# Fitting a minibinder to a helix and a strand edge

How can one small protein satisfy two kinds of chemistry at once? The edge of a β-strand offers backbone groups that need precisely placed hydrogen-bond partners. A helix beside it offers side chains, some greasy and some polar, that need a matching surface. We meet both in our target, an IraD/Gp25-like domain-containing protein from Acinetobacter.

The target sequence, possibly one domain of the protein: MMSCSTGQLLQDEIDSIQQSLTDILSTPLNLRIMRRNYGSRLADLIDQPVNDALIVQLYSAIYTPILRWENRISIEKIAVSNISSGGLMIDLEAVHLLSGQSLNLNIPLKMGAIA

The starting minibinder, 94 residues long: GRTYVAFAFRLEGGRVAAVILPEEYVRVDRRVVAREVARFSDALLAPDPERGMERLLRAISRATRVPSAAVDLRDRDARVAYTFELPGGFLRRQ

Here is the predicted structure of the unmutated complex.
């Protein structure tokens, strides 16, 4: 298999973004001593009974930390499924800002897991 | 469980509108939502966007035939945050 260096560099960037998003969303707030507001509230939210108000908070808890901590992309669509106290599945449609390329990222999260 | 989708739209000045809709009965076309967000963009950028958010959600509900929806409106630095939901409607500021 032959890949040009430009193609490999973009894929490495996408892999880095995927790992960054996973870290941001799976890290509880106040876990990192040097960056106390790094992370998300997701684990706390999925412990609660699911209702319409929780769903709004859940989506806000996803896009807000991404907006804050992962500046290489712009989010266009979020879909969340398989919500339970053990985790959730997040599908993101985003644009990689420097290249303009559309990204479709699938982020399975297991709550309580070390990122 | 219920399936939801959120569509995010960047407005002038870095403000973001996220429109949250159930998708379990009707698949929602982003372009329909985008047209309504564009129609109300001036109202969403106003100092008090509450009525604009309500009008947007009612227009989206009519256009998509989805009876419940929410919009979350935030600046990039999170200084202004509003949530408005149908059918009861409520608004939250920071």
């Amino acid at each position: 298999m032959m890949s040009c260096s430009t193609g490999q560099l973009l894929q490495d960037e996408i892999d880095s973004i995927q790992q960054s998003l996973t870290d941001i969303l799976s890290t509880p707030l106040n876990l990192r001593i040097m960056r106390r507001n790094y992370g998300s509230r997701l684990a706390d939210l999925i412990d609660q009974p699911v209702n319409d108000a929780l769903i709004v908070q859940l989506y806000s808890a996803i896009y807000t930390p991404i907006l804050r901590w992962e500046n290489r992309i712009s989010i266009e669509k979020i879909a969340v499924s398989n919500i339970s106290s053990g985790g959730l599945m997040i599908d993101l449609e985003a644009v990689h800002l420097l290249s303009g390329q559309s990204l479709n990222l699938n982020i399975p999260l297991k709550m309580g897991a070390i990122a | 469980g219920r399936t939801y989708v959120a569509f995010a739209f960047r407005l002038e000045g870095g403000r973001v509108a996220a429109v949250i809709l159930p998708e379990e009965y009707v698949r929602v076309d982003r372009r329909v939502v985008a047209r309504e967000v564009a129609r109300f963009s001036d109202a969403l950028l106003a100092p008090d966007p509450e009525r604009g958010m309500e009008r947007l959600l009612r227009a989206i509900s009519r256009a998509t035939r989805v009876p419940s929806a929410a919009v979350d409106l935030r600046d990039r630095d999170a200084r202004v945050a509003y949530t408005f939901e149908l059918p009861g409607g409520f608004l939250r500021r920071q």

Every structure here, and every gain or loss in binding, comes from computation and not from experiment.

At the outset, the binder's first strand pairs with the target's backbone at Glu76 and Ile78, while its second and third strands face the helical stretch carrying the target's Val56, Tyr59, Ser60 and Tyr63. Each round makes mutations in the best binder so far, which we call the parent, and is judged against it.

## The strand edge and nearby loops

Round 1 combines R30L and R76H. Arg30, in the binder's first helix, hydrogen-bonds to the backbone of the target's Glu76, and the loop residue Arg76 grazes the target's Leu67. The variant ranks far lower, and we keep the starting design. The model cannot place this binder with confidence. Leucine has no side-chain donor to replace arginine's, a plausible cost, but either mutation could be responsible.

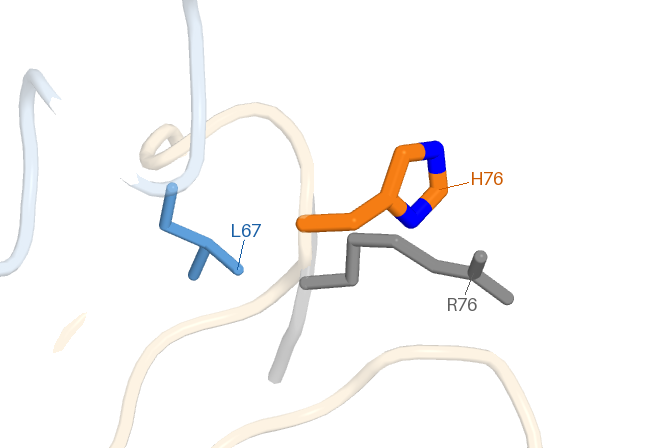
R76H near the target's Leu67, with the old side chain in gray, the new one in orange and target residues in blue. Dashes in these pictures mark polar contacts in a single prediction; the text counts only contacts that most of the models share.

Round 2 brings A8I and A78G. Ala8, on the first strand, pairs with the target's Glu76 through the backbone, while Ala78 sits in a loop with no lasting target contact. By the model, this binder is far more likely to bind, and it becomes the parent. Ile8 keeps the pairing and nestles against the target's Tyr63, Ile75, Glu76 and Ile78; Gly78 remains out of contact. Isoleucine suits a strand and probably fills space between the target's helix and sheet, though this pair alone cannot assign the credit.

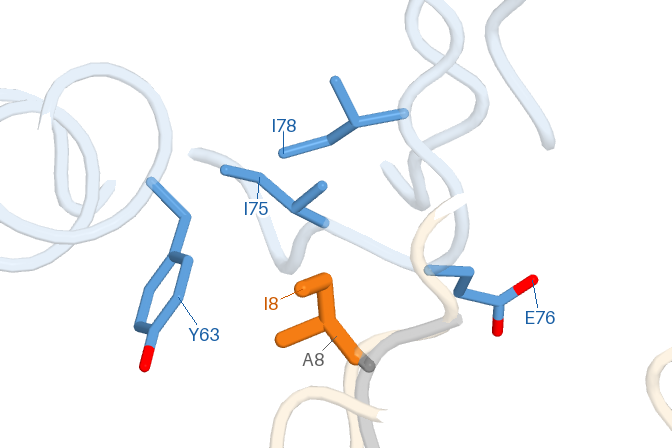
A8I among the target's Tyr63, Ile75, Glu76 and Ile78.

In round 3 we have I8A with T83S. Ile8 holds the contacts just described, and Thr83, on the fourth strand, rests on the target's Val56. Predicted binding is much weaker, so the parent stays. No reliable arrangement of the complex emerges. Both mutations remove carbon from the interface, and lost packing at either site could explain it.

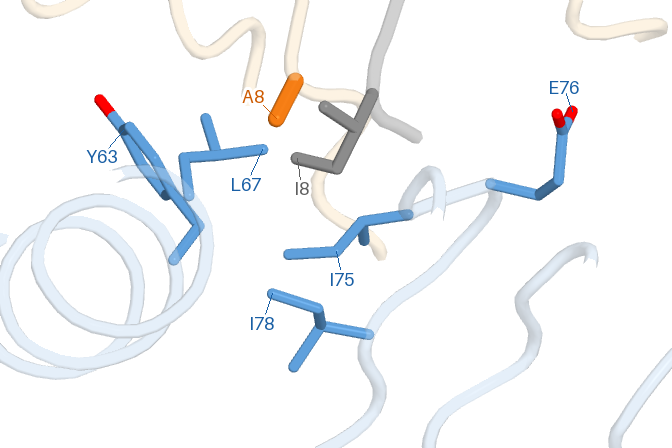
I8A with the target's Tyr63, Leu67, Ile75, Glu76 and Ile78.

## The face of the helix

Round 4 pairs T3R with D72E. The loop residue Thr3 brushes the target's Val80. Asp72, on the third strand, lies against the target's Val56 and hydrogen-bonds to Tyr63. The design ranks higher, and both mutations carry forward. Glu72 keeps those contacts and also bonds to the target's Ser60, while Arg3 only skims Ser81 and the binder's Ile8 slips off Ile78. Glutamate's longer reach may suit the helix's hydroxyl groups, although its effect is not isolated.

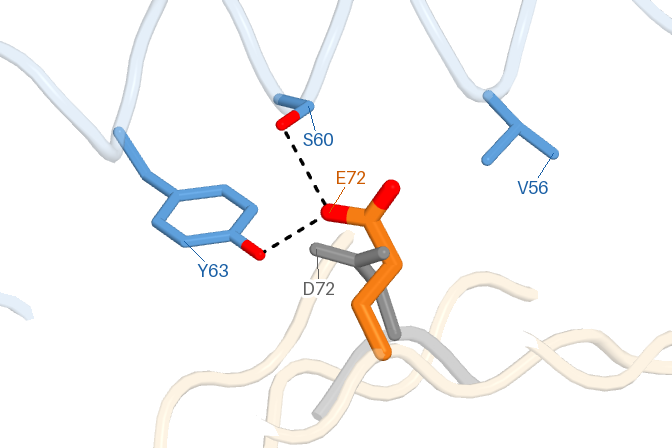
D72E beside the target's Val56, Ser60 and Tyr63.

Round 5 makes a single mutation, E72M, at the glutamate that touches Val56 and bridges Ser60 and Tyr63 on the target. The model finds this variant far less likely to bind, and Glu72 stays. Methionine lies against the same residues, and the binder's Ile8 regains the target's Ile78, but the hydrogen bonds from position 72 are gone. Covering these hydroxyls is apparently a poor substitute for bonding to them.

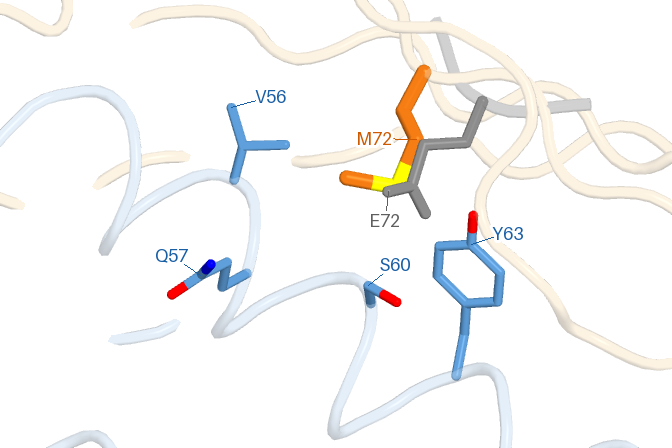
E72M with the target's Val56, Gln57, Ser60 and Tyr63.

Round 6 introduces F7Y and R74Y. Phe7, on the first strand, leans on the target's Lys77. Arg74, on the third, hydrogen-bonds to the target's Ser60 and Thr64 and lies along Tyr63 and Thr64. This pair ranks lower and is dropped. Tyr7 still meets Lys77, while Tyr74 rests on Ser60 and Tyr63 and bonds to the Ser60 backbone. Nearby, the binder's Glu72 loses Ser60, Ala18 loses Tyr63, and Val16 shifts from Leu67 to Tyr63. A rigid ring at 74 may be crowding its neighbors.

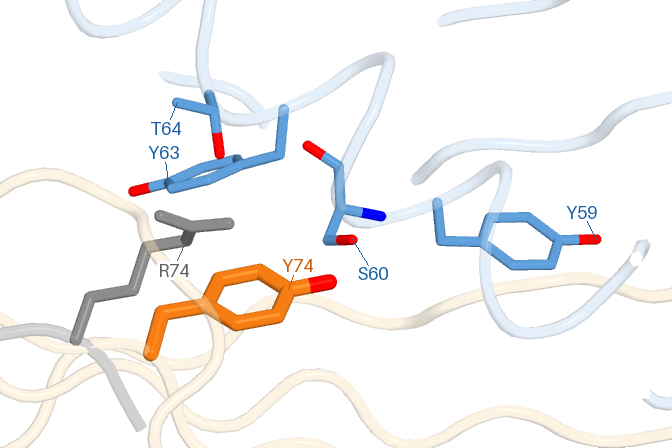
R74Y against the target's Tyr59, Ser60, Tyr63 and Thr64.

Round 7 takes the same Phe7 and Arg74, with the same partners, and tries F7K and R74H. The predicted affinity falls sharply, leaving the parent in place. There is no trustworthy complex to inspect. Lys7 would put a positive charge beside the target's Lys77, and His74 would bring another ring to the helix, but we cannot separate these possibilities.

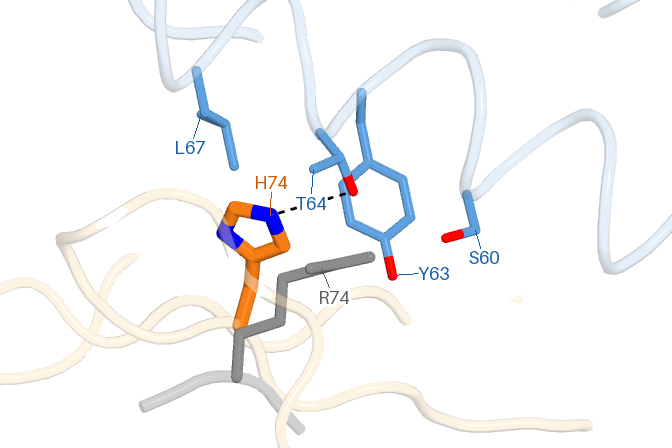
R74H with the target's Ser60, Tyr63, Thr64 and Leu67.

## Along the target's strand

Round 8 is I8A alone. In this parent, Ile8 touches the target's Tyr63 and Ile75 and pairs with the Glu76 backbone. The mutant ranks far below the parent, which keeps its isoleucine. Ala8 makes only glancing contact with Ile75, and even the backbone pairing is lost. The binder's Glu72 also leaves the target's Val56, which Phe90 now touches. With the mutation isolated, we can infer that this side chain helps hold the paired strands together.

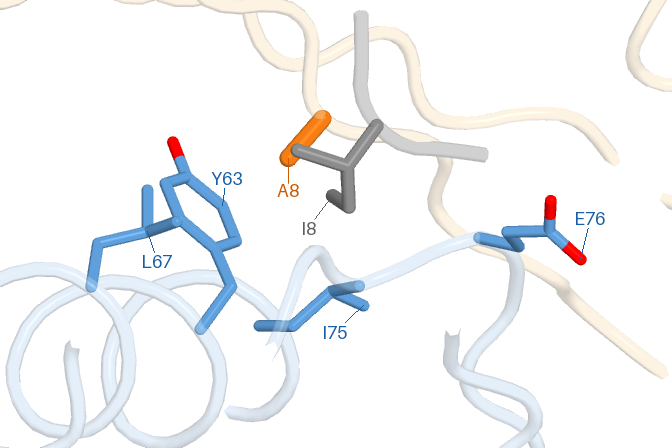
I8A near the target's Tyr63, Leu67, Ile75 and Glu76.

Round 9 reverses charges in the binder's loops with R3E and E23K. Arg3 skims the target's Ser81, and Glu23 forms a salt bridge with the target's Lys77. The ranking hardly moves, and neither mutation is kept. Glu3 still skims Ser81, while Lys23 finds no steady partner. The salt bridge seems dispensable, perhaps because water competes for it, though new packing by the binder's Ile8 on Ile78 and Phe90 on Ile55 could mask a cost.

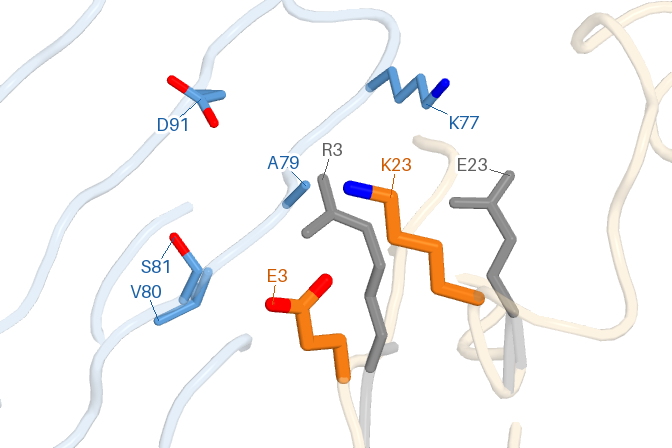
R3E and E23K with the target's Lys77, Ala79, Val80, Ser81 and Asp91.

Round 10 tests R30L by itself. Arg30 lies against the target's Glu76 and hydrogen-bonds to its backbone. The variant is predicted to bind much more weakly, so arginine remains. Leu30 hardly reaches Glu76, and the binder's Glu72 loses the target's Val56; small gains elsewhere do not compensate. Arginine likely has both the length and the donor needed to satisfy the strand's edge. This mutation could be enough to account for round 1.

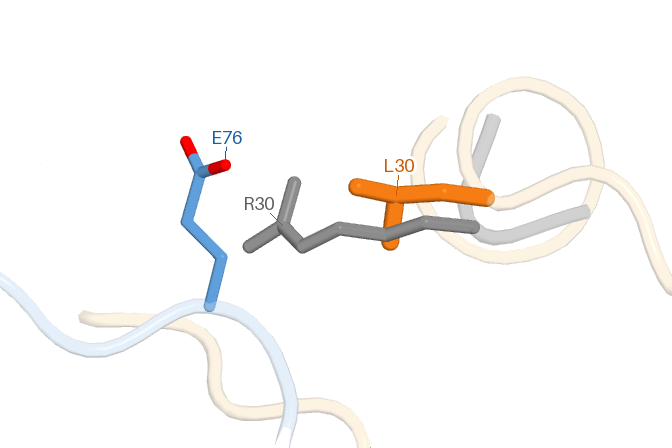
R30L beside the target's Glu76.

## Around the target's Tyr63 and Thr64

Round 11 is the conservative R74K, at the arginine that bonds to the target's Ser60 and Thr64 and lies along Tyr63. By the model, binding is about as likely as before, and the parent is unchanged. Lysine keeps its packing and hydrogen bond at Thr64 but gives up Ser60 and Tyr63, suggesting that those contacts bring little net benefit.

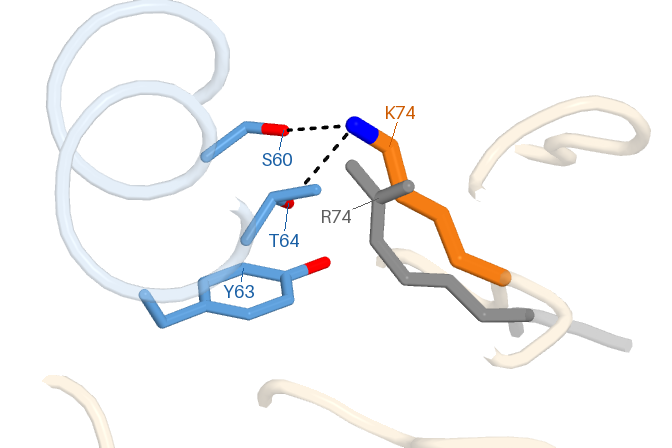
R74K with the target's Ser60, Tyr63 and Thr64.

Round 12 cuts the same arginine back to a methyl group with R74A, removing the atoms that bond to the target's Ser60 and Thr64. This design is predicted to bind more tightly and takes over as parent. Ala74 just brushes Tyr63. Elsewhere, the binder's Phe90 settles on the target's Val56, and its Arg79 comes near the like charge of the target's Arg68. These contacts do not readily explain the gain. Perhaps a long side chain costs more to immobilize here than its bonds repay; a preference for small size would also fit the tyrosine and histidine variants.

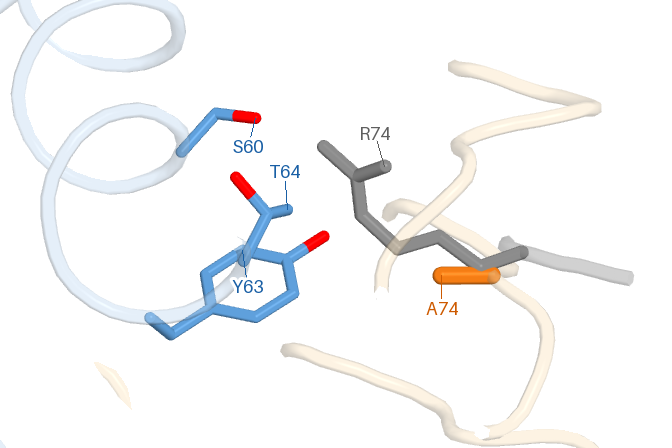
R74A facing the target's Ser60, Tyr63 and Thr64.

Round 13 combines I8Y and V80N. Ile8 sits against the target's Tyr63, Ile75 and Glu76, while the binder's loop residue Val80 lightly touches Ser60, Tyr63 and Thr64. The result ranks far lower and is set aside. Tyr8 keeps the backbone pairing and reaches further, to Lys77 and Ile78, but Asn80 has no lasting contact. The binder's Val16 trades Leu67 for Tyr63, Ala18 loses Tyr63, and Glu72 loses Val56. Tyrosine may overfill a space that alanine underfills, although V80N could share the blame.

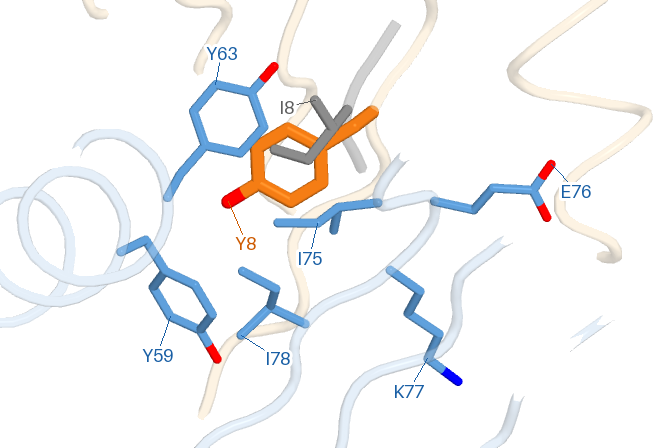
I8Y among the target's Tyr59, Tyr63, Ile75, Glu76, Lys77 and Ile78.

Round 14 brings A18I and E72L. Ala18, on the second strand, rests on the target's Tyr63, which Glu72 hydrogen-bonds along with Ser60. This binder is much less likely to bind, by the model, and the parent stands. Ile18 still meets Tyr63, and Leu72 touches Val56 and Ser60 without bonding. The binder's Tyr4 gains backbone pairing with the target's Val80 but loses its bond to Asp52, and Val16 leaves Leu67. As with methionine, the missing carboxylate is a likely cause, though added bulk at 18 may contribute.

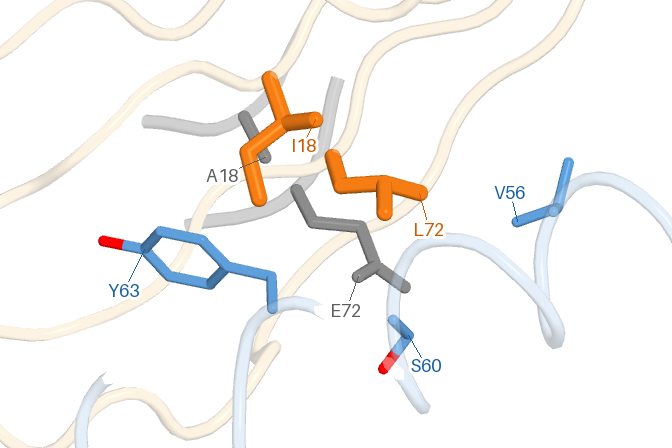
E72L and A18I with the target's Val56, Ser60 and Tyr63.

## The rim of the interface

Round 15 makes R76T, where the binder's Arg76 grazes the target's Leu67. Predicted binding is essentially unchanged, and we keep the parent. Threonine only brushes Leu67 and the target's Arg68, so this loop position probably contributes little with either side chain.

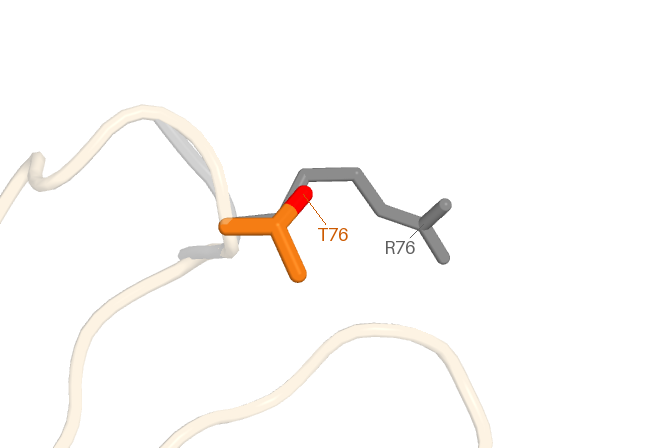
R76T, with no target residue near enough to be drawn.

Round 16 enlarges loop residues with D75W and V80L. Asp75 is in faint contact with the target's Leu67, as Val80 is with Ser60, Tyr63 and Thr64. The variant falls far down the ranking and is discarded. The model gives no dependable placement for it. Added bulk might obstruct the helix or distort the binder's loop, but such light original contacts do not tell us which.

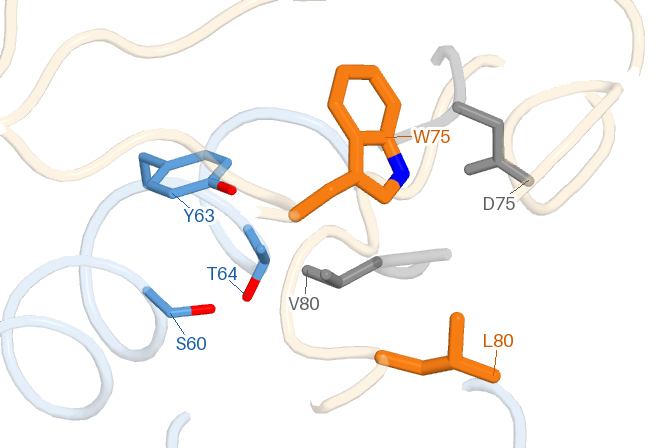
V80L and D75W, laid onto the earlier design's pose, with the target's Ser60, Tyr63 and Thr64.

Round 17 pairs R10Q with L91Q. Arg10, on the first strand, touches and hydrogen-bonds to the target's Ser74, and the loop residue Leu91 skims Ala53. The variant ranks about level with the parent, which stays. Gln10 keeps only slight contact with Ser74 and Leu67, and Gln91 brushes Asp52. The bond to Ser74 appears to matter little.

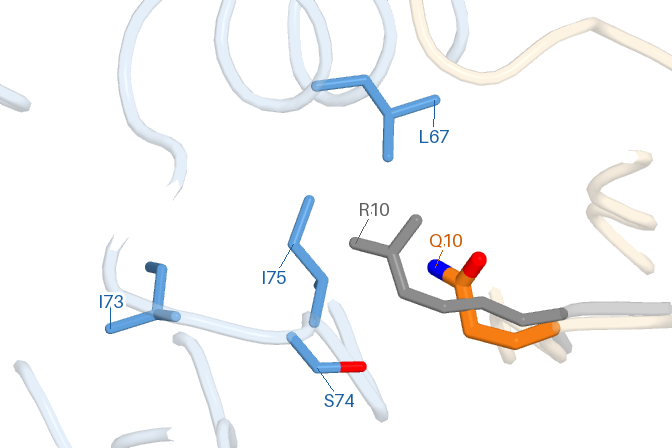
R10Q near the target's Leu67, Ile73, Ser74 and Ile75.

Round 18 is R93K, in the binder's tail, where Arg93 lightly touches the target's Asp52. The model sees no real difference, so the mutation is not kept. Lys93 has no steady partner, while the binder's Arg2 forms a salt bridge with Asp52. These charges may be loosely interchangeable.

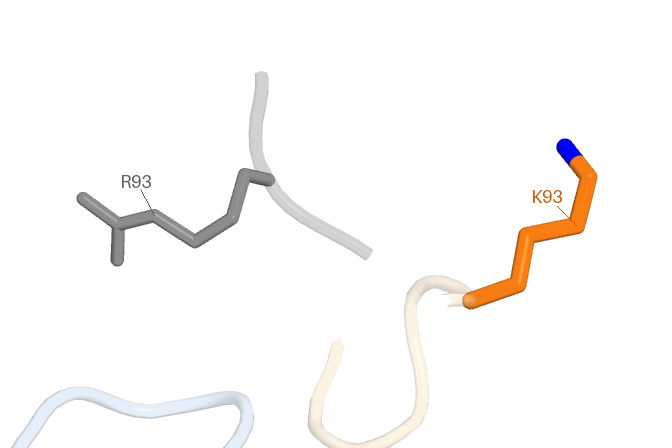
R93K, with the old binder laid onto the new pose and no target residue close enough to draw.

Round 19 adds a hydroxyl with F90Y. The loop residue Phe90 rests on the target's Val56 and makes a backbone hydrogen bond with Ala53. Predicted affinity is about the same, and the parent is retained. Tyr90 holds no steady contact with the target, which suggests that the tail is not an important anchor.

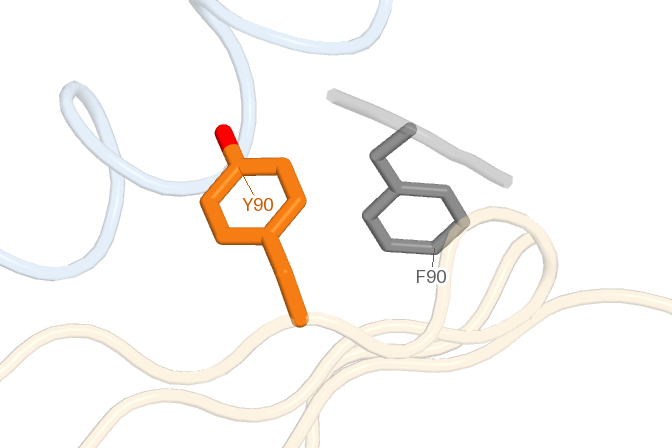
F90Y, with the old binder laid onto the new pose and no target residue within drawing range.

## What this target asks of a binder

The best design is the parent from round 12, carrying T3R, A8I, D72E, R74A and A78G. It ranks far above the start, and its interface is predicted with confidence.

Its sequence: GRRYVAFIFRLEGGRVAAVILPEEYVRVDRRVVAREVARFSDALLAPDPERGMERLLRAISRATRVPSAAVELADRDGRVAYTFELPGGFLRRQ

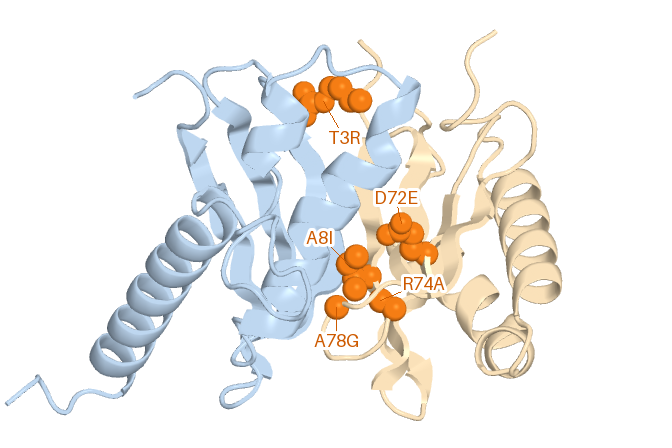
The whole final complex, with the target in pale blue, the binder in pale orange and side chains that differ from the start as orange spheres.

The predictions favor a binder strand paired with the target's Glu76 and Ile78, supported by a medium-sized, branched hydrophobic residue at position 8. They favor arginine at 30 to reach the Glu76 backbone. Against the helix, they favor glutamate at 72, accepting hydrogen bonds from the target's Ser60 and Tyr63, beside a small alanine at 74. The binder's Tyr4, Val5, Ala6, Val16 and Ile20 complete the packing, though they were never mutated.

The mutations to avoid, by the model, are those that shrink position 8 or put hydrocarbon in place of the polar groups at 30 and 72. Rings at 8 and 74, lysine at 7, isoleucine at 18, and the substitutions tried at 75, 80 and 83 are also suspect, though each was seen only in a pair. Positions 3, 10, 23, 76, 90, 91 and 93 tolerate the substitutions that were tested against a parent of similar rank. Overall, the predictions favor a snug fit at the strand edge and well-placed polar partners over simply adding contacts.